The target is a DUF6504 domain-containing protein from Syntrophomonadaceae, possibly a single domain of it.

Target sequence: MSKLRHQTLQVSCNDQGSPSCLQKDQQTAQVEQVLDCWRDTGCWWEGESEKLFYRLSLDNGAVVEIYRDMEAHTWVLYKVYD

Starting nanobody, numbered sequentially along the chain: QVQLQESGGGLVQAGGSLRLSCAASGSTHTFWYMGWYRQAPGKQREFVAISPGGMTIYAGSVKGRFTISRDNAKNTVYLQMNSLEPEDTAVYYCNVDDNVGNYWGQGTQVTVSA

Predicted starting complex, target first:
Amino acid sequence: MSKLRHQTLQVSCNDQGSPSCLQKDQQTAQVEQVLDCWRDTGCWWEGESEKLFYRLSLDNGAVVEIYRDMEAHTWVLYKVYD
Amino acid sequence: QVQLQESGGGLVQAGGSLRLSCAASGSTHTFWYMGWYRQAPGKQREFVAISPGGMTIYAGSVKGRFTISRDNAKNTVYLQMNSLEPEDTAVYYCNVDDNVGNYWGQGTQVTVSA
């Protein structure tokens, strides 16, 4: 059972601004549904950046959590559910 | 080049209302994220309200009093501020992201007098 990953990710957004396609290395998955979106500041007192999280269902059957690092302006694959 | 034009700030008495606007231009991509932050003198900049992909998330201190909205045809984000309190006094900053870059406005002063 896979859990936490913290791996860099490419994310494309549709015309409405919602995540629609995830790409990591040579693998691509389409977003079927945005299940949740929330903000998390983490350990900001230790320099951890603000993050914007999404929980997504994908066309390959996976449910994942990704985040946008709002200071580094990068997308990260955070968690994969089985 | 992306440019942001903020407006709507000013001086208001406690209990009053203001509406902030921020119009973004110069991008060939969709602004997936638009939002508002604020900074009071001597304090760190803090989150107020954001609208990623048309969703809305509010800081607890403004929830129920402030409303964020967007007009995607005009690439403009608004902040309706009701029931203003002196603690809301700050410079308010527009922040937008087009998935290529992240951009900040120059800020607009909001002052709420007792």
């Amino acid at each position: 059972m896979s859990k936490l990953r913290h791996q860099t990710l490419q994310v494309s957004c549709n015309d409405q601004g919602s995540p629609s396609c995830l790409q990591k290395d040579q693998q691509t998955a389409q977003v079927e549904q945005v299940l949740d979106c929330w903000r998390d500041t983490g350990c900001w007192w230790e320099g951890e950046s603000e993050k914007l999280f999404y929980r997504l269902s994908l066309d390959n059957g996976a449910v994942v959590e990704i985040y946008r690092d709002m200071e580094a302006h990068t997308w990260v694959l955070y968690k994969v559910y089985d | 080049q992306v440019q942001l034009q903020e407006s709507g700030g000013g001086l208001v008495q406690a209990g009053g209302s203001l509406r902030l606007s921020c119009a973004a231009s110069g991008s060939t991509h969709t602004f997936w994220y638009m939002g508002w932050y604020r900074q009071a003198p001597g304090k760190q900049r803090e989150f107020v309200a954001i609208s990623p992909g048309g969703m809305t998330i509010y800081a607890g201190s403004v929830k129920g009093r402030f409303t964020i909205s967007r007009d995607n045809a005009k690439n403009t984000v608004y902040l309706q501020m009701n029931s203003l309190e002196p603690e809301d006094t700050a410079v308010y900053y527009c922040n937008v992201d087009d998935n290529v870059g992240n951009y900040w406005g120059q800020g607009t002063q909001v002052t709420v007098s007792a």

The structures and binding effects described here, however plausible, are computed predictions and have not been measured.

## Round 1: Asn102His

Introduced into this binder, Asn102His is predicted to be a neutral change for binding. Asn102, in the nanobody's CDR3 loop, rests against target His73, and histidine does the same. One polar side chain replaces another without finding a new partner, which probably explains the indifference. The starting design remains the parent sequence.

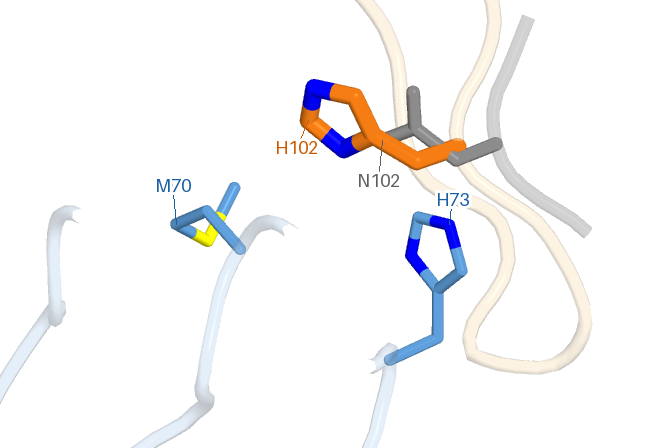
Asn102His beside target Met70 and His73, with the old side chain in gray, the new one in orange and target residues in blue. In every panel, a dashed line is a polar contact in that particular model; a bond that most other predictions lack is treated as absent in the text.

## Round 2: Gly54Asp

The prediction for Gly54Asp: a setback. Gly54 in CDR2 only grazes target Gln16, and with aspartate the complex cannot be modelled reliably. A negative charge may be unwelcome beside a target loop that already carries Asp15. The edit is dropped.

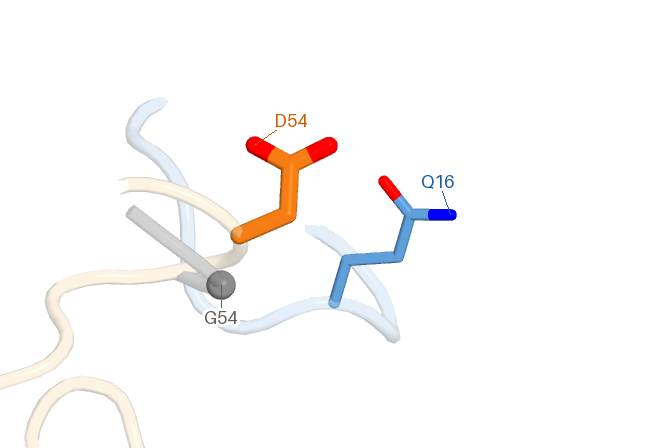
Gly54Asp near target Gln16.

## Round 3: Met55Leu + Ile57Asn

As modelled, Met55Leu + Ile57Asn is a large loss for binding. In the parent sequence both CDR2 residues lie against target Cys37, and Ile57 also meets target Trp38. The variant has no dependable binding position. Leucine is branched and shorter than methionine, while asparagine puts a polar amide in place of a hydrocarbon. Either could spoil the fit, and neither is kept.

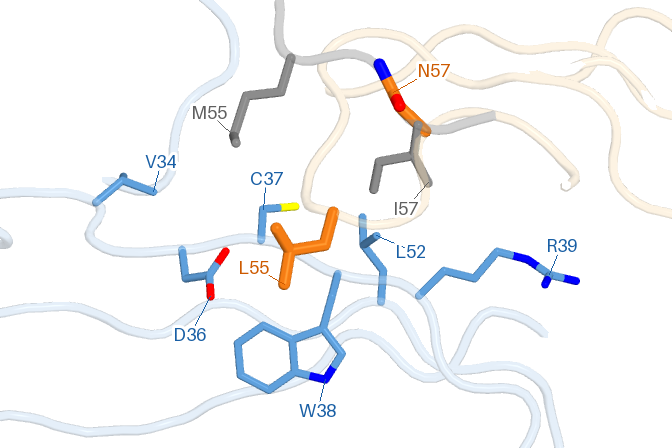
Met55Leu + Ile57Asn laid onto the parent sequence's pose, near target Val34, Cys37 and Trp38.

## Round 4: Asp97Trp

In this binder, Asp97Trp is predicted to be a major setback. Asp97 in CDR3 forms a salt bridge with target Arg68. Tryptophan removes the negative charge and adds a bulky ring, and the placement of the nanobody becomes uncertain. The lost charge pair is a likely cause, though crowding may contribute. Asp97 stays.

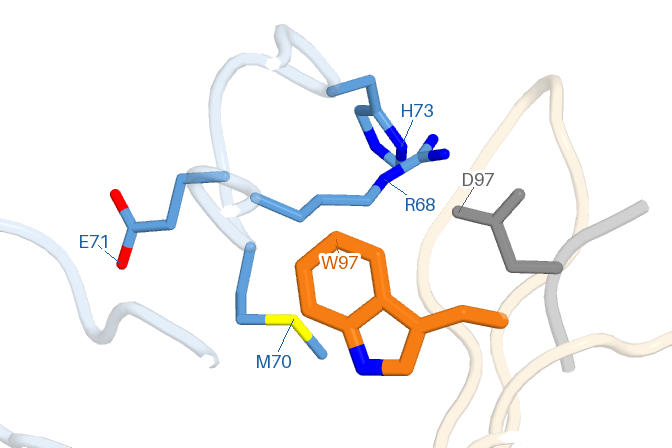
Asp97Trp with target Arg68, Met70, Glu71 and His73.

## Round 5: Asn99Lys

The computed outcome for Asn99Lys: a setback. Asn99 in CDR3 hydrogen-bonds to the target's Val11 backbone and to its Arg68 and Trp75. An amide can both donate and accept hydrogen bonds, whereas lysine only donates and would bring a positive charge close to Arg68. That mismatch may be why no reliable complex emerges. The edit is discarded.

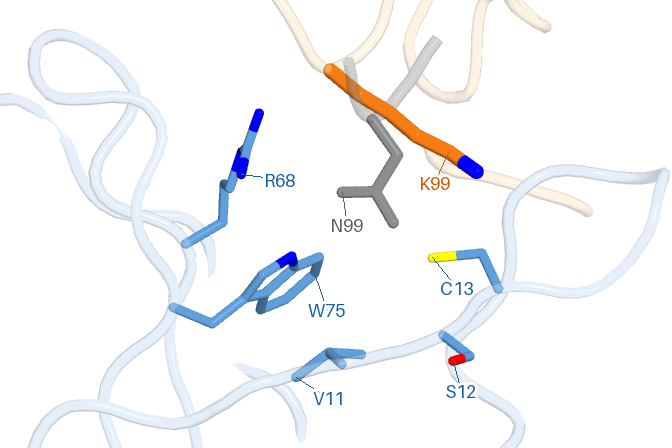
Asn99Lys with target Val11, Arg68 and Trp75.

## Round 6: Asn99Phe

On the predictions, Asn99Phe is a heavy loss for binding. The phenyl ring cannot reproduce the side-chain hydrogen bonds of asparagine, and the variant's position on the target is unresolved. The site around target Val11, Arg68 and Trp75 seems to need a compact polar group, so the parent sequence keeps Asn99.

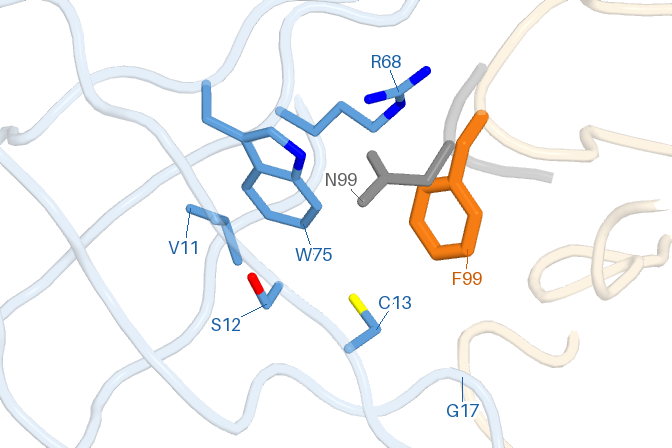
Asn99Phe among target Val11, Cys13, Arg68 and Trp75.

## Round 7: Pro52Val

Introduced into CDR2, Pro52Val is a large setback for predicted binding. The binder's Pro52 sits against the target's Leu52, and valine gives no trustworthy model of the complex. Since both residues are small and nonpolar, the difference may lie in proline's ring, which restrains the backbone and could hold the loop in shape. Proline is retained.

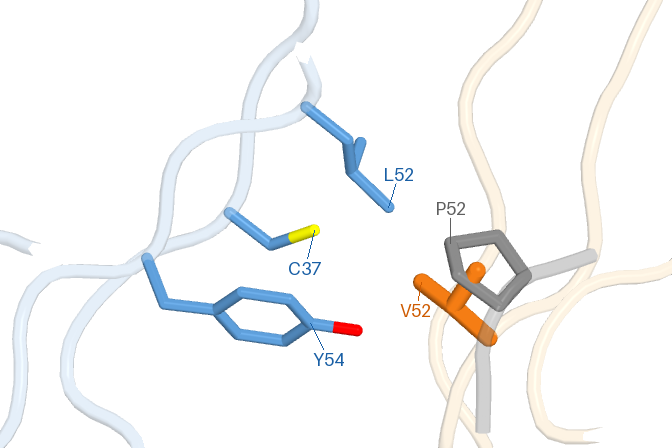
Pro52Val with target Cys37, Leu52 and Tyr54.

## Round 8: Asn102Leu

The prediction for Asn102Leu: a large improvement. Residue 102 leaves target His73 for target Met70, whose flexible, nonpolar side chain is a natural partner for leucine.

Contacts also shift elsewhere. Binder Trp32 reaches target Tyr54 and binder Ile50 meets target Arg39 and Leu52, while binder Pro52 loses touch with that leucine. The benefit may therefore come from a reseating of the interface as well as from the local contact. This variant becomes the parent sequence.

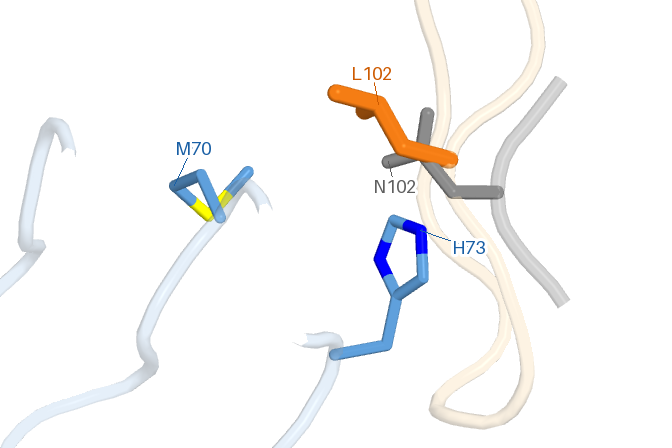
Asn102Leu with target Met70 and His73.

## Round 9: Gly54Pro

As modelled, Gly54Pro makes little difference to binding. Proline settles against target Ser18, where glycine merely brushed target Gln16. Meanwhile the hydrogen bonds from binder Asn72 to target Gln16 and from binder Asn99 to target Arg68 disappear. The gain and losses may roughly cancel, and the edit is not carried forward.

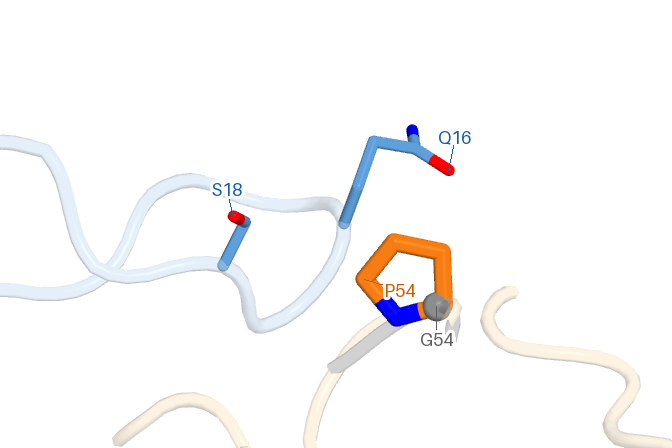
Gly54Pro beside target Gln16 and Ser18.

## Round 10: Tyr33Asn

In this binder, Tyr33Asn is predicted to be a severe setback. Tyr33 in CDR1 lies across target Leu52 and Met70, which the shorter asparagine hardly reaches. Binder Ile50 also parts from target Arg39. A broad aromatic ring appears to cover this hydrophobic patch in a way that a small amide cannot. Tyr33 stays.

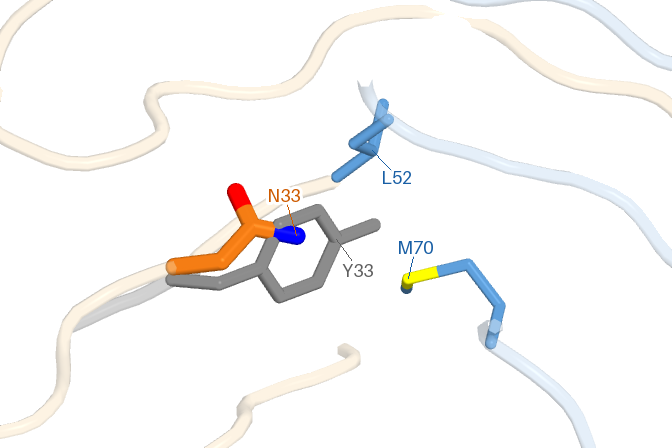
Tyr33Asn with target Leu52 and Met70.

## Round 11: Leu102Gly

The computed outcome for Leu102Gly: a neutral change. The contact with target Met70 goes, and the glycine backbone hydrogen-bonds to target His73. Binder Tyr37 gains packing against target Glu50, and binder Pro52 regains target Leu52 but loses a backbone hydrogen bond to target Tyr54. Binder Ile50 lets go of target Arg39 and Leu52.

Evidently a hydrophobic side chain at 102 is not essential, perhaps because other contacts can compensate. The parent sequence keeps leucine.

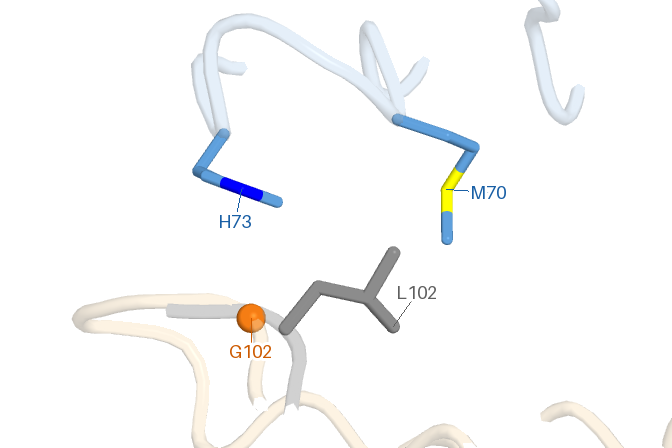
Leu102Gly with target Met70 and His73.

## Round 12: Trp32Asp

On the predictions, Trp32Asp is a large loss for binding. Trp32 in CDR1 spreads over target Cys13, Gly17, Leu52, Tyr54, Arg68 and Trp75. With aspartate, the nanobody finds no well-defined position. Although Arg68 offers an opposite charge, much of this site is nonpolar, and burying a carboxylate there is probably costly. The edit is dropped.

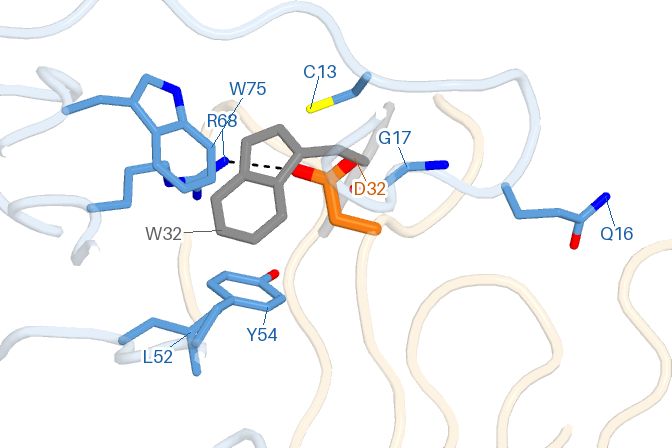
Trp32Asp among target Cys13, Gly17, Leu52, Tyr54, Arg68 and Trp75.

## Round 13: Gly54Thr

Introduced into this binder, Gly54Thr is an improvement for predicted binding. Threonine turns a glancing touch on target Gln16 into real packing, although binder Asn72 loses its hydrogen bond to that residue and binder Trp32 leaves target Tyr54. Threonine may suit this spot because it reaches Gln16 without the charge of aspartate or the rigidity of proline. The edit joins Leu102 in the parent sequence.

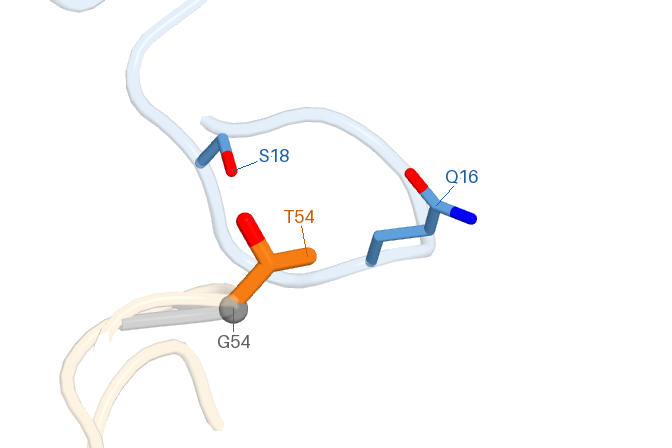
Gly54Thr beside target Gln16 and Ser18.

## Round 14: Leu102Ser

The prediction for Leu102Ser: a large setback. Serine gives up target Met70 and leans on target His73, as asparagine and histidine did. The lost Met70 contact is an incomplete explanation, since glycine did without it in round 11, albeit before Thr54 was present. The contacts do not account for the size of the drop. Leucine is retained.

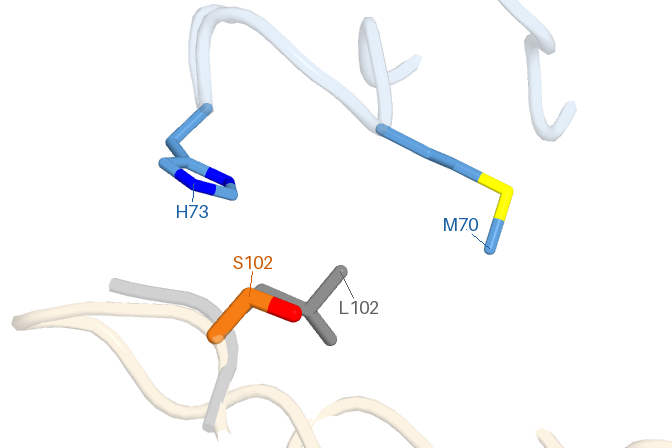
Leu102Ser with target Met70 and His73.

## Round 15: Asp97Asn + Leu102Tyr

As modelled, Asp97Asn + Leu102Tyr is a major loss for binding. Asparagine keeps the shape of Asp97 but lacks the charge for a salt bridge to target Arg68, and tyrosine puts a larger ring where leucine met target Met70. No credible arrangement of the complex results. The outcome fits a need for charge at 97, but the tyrosine could equally be responsible. Both edits are discarded.

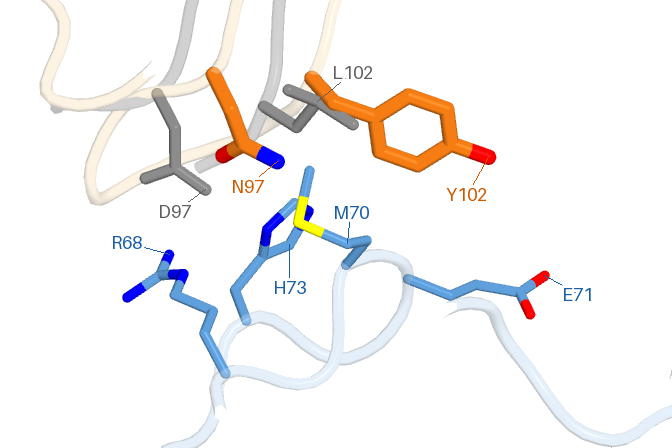
Asp97Asn + Leu102Tyr with target Arg68, Met70, Glu71 and His73.

## Round 16: Asn99Trp

In this binder, Asn99Trp is predicted to be a severe setback, and the complex cannot be placed with any certainty. The indole can donate a hydrogen bond, but it is probably too large to take over asparagine's links to target Val11, Arg68 and Trp75. As with lysine and phenylalanine, a bigger side chain appears to disrupt a closely fitted polar site. Asn99 stays.

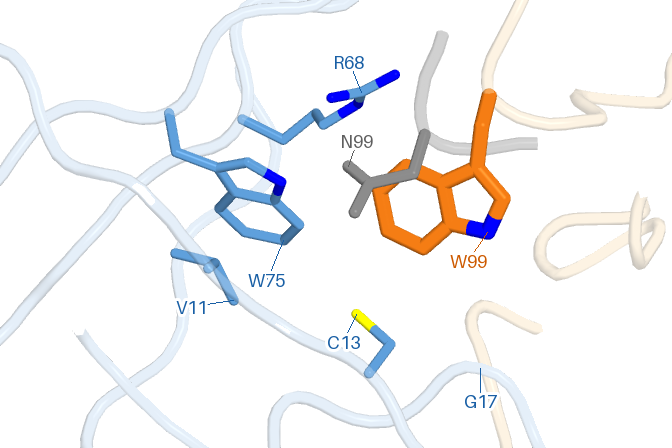
Asn99Trp among target Val11, Cys13, Arg68 and Trp75.

## Round 17: Val100Trp + Gly101Gln

The computed outcome for Val100Trp + Gly101Gln: a large setback. Both original CDR3 residues only skim target Arg68 and His73, and enlarging them leaves the binding position unresolved. Tryptophan may crowd the target, or the loop may need glycine's backbone freedom to turn. The two effects cannot be separated, and the parent sequence is unchanged.

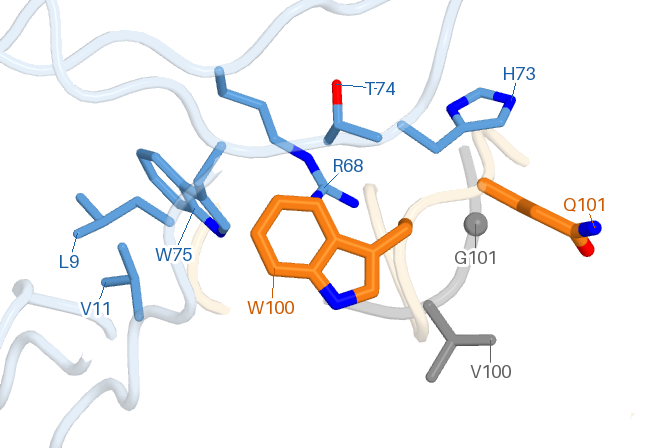
Val100Trp + Gly101Gln laid onto the parent sequence's pose, near target Arg68, His73 and Trp75.

## Round 18: Trp32Leu + Leu102Ser

On the predictions, Trp32Leu + Leu102Ser is a gain for binding. Leu32 keeps tryptophan's contacts with target Arg68 and Trp75 but gives up Cys13, Gly17 and Leu52, while Ser102 only brushes target Met70 and His73. Binder Thr30 now hydrogen-bonds to the backbone of target Asp15 and rests on Gln16. Binder Tyr37 gains packing against target Glu50, and binder Ile50 withdraws from target Arg39 and Leu52.

Leu102Ser alone fared much worse on the same parent sequence in round 14, so Trp32Leu makes the difference when serine is present. A smaller residue that is still nonpolar may let CDR1 settle closer to the target's Asp15 loop. Trp32Leu is untested on its own, so whether serine helps is unknown. Both edits are kept.

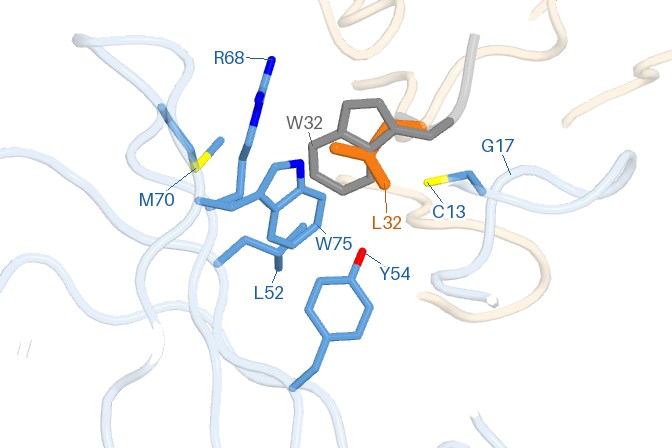
Trp32Leu with target Cys13, Leu52, Arg68 and Trp75.

## The final design

The best design overall carries Trp32Leu + Gly54Thr + Asn102Ser. It is predicted to bind far better than the starting nanobody, and its interface is modelled with confidence.

Final sequence: QVQLQESGGGLVQAGGSLRLSCAASGSTHTFLYMGWYRQAPGKQREFVAISPGTMTIYAGSVKGRFTISRDNAKNTVYLQMNSLEPEDTAVYYCNVDDNVGSYWGQGTQVTVSA

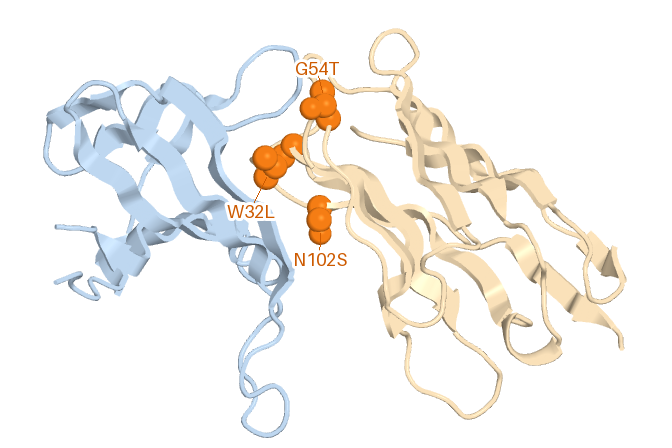
The whole final complex, with the target in pale blue, the binder in pale orange and the side chains that differ from the start as orange spheres.

The predictions favor a binder with precise polar partners in CDR3: a negative charge at 97 for target Arg68, and a compact amide at 99 for the target's Val11 backbone and Trp75. Around these they favor nonpolar cover, with leucine at 32 against target Arg68 and Trp75, an aromatic ring at 33 on target Met70, and proline at 52 against target Cys37 and Leu52. Binder Met55 and Ile57, tested only together, cover target Val34, Cys37 and Trp38. Further contacts come from binder Thr30 at target Asp15 and Gln16, and from framework residues Tyr37 and Phe47 at target Glu50 and Arg39, though none of these was edited.

At binder position 54, small, uncharged threonine fares best, even though it is not among the final design's main contacts. Position 102 depends on context, with leucine or glycine favored alongside Trp32 and serine acceptable alongside Leu32. The predictions argue against aspartate at 32 or 54, a small polar residue at 33, valine at 52, bulky or positively charged side chains in place of Asp97 or Asn99, and enlarging 100 and 101 together.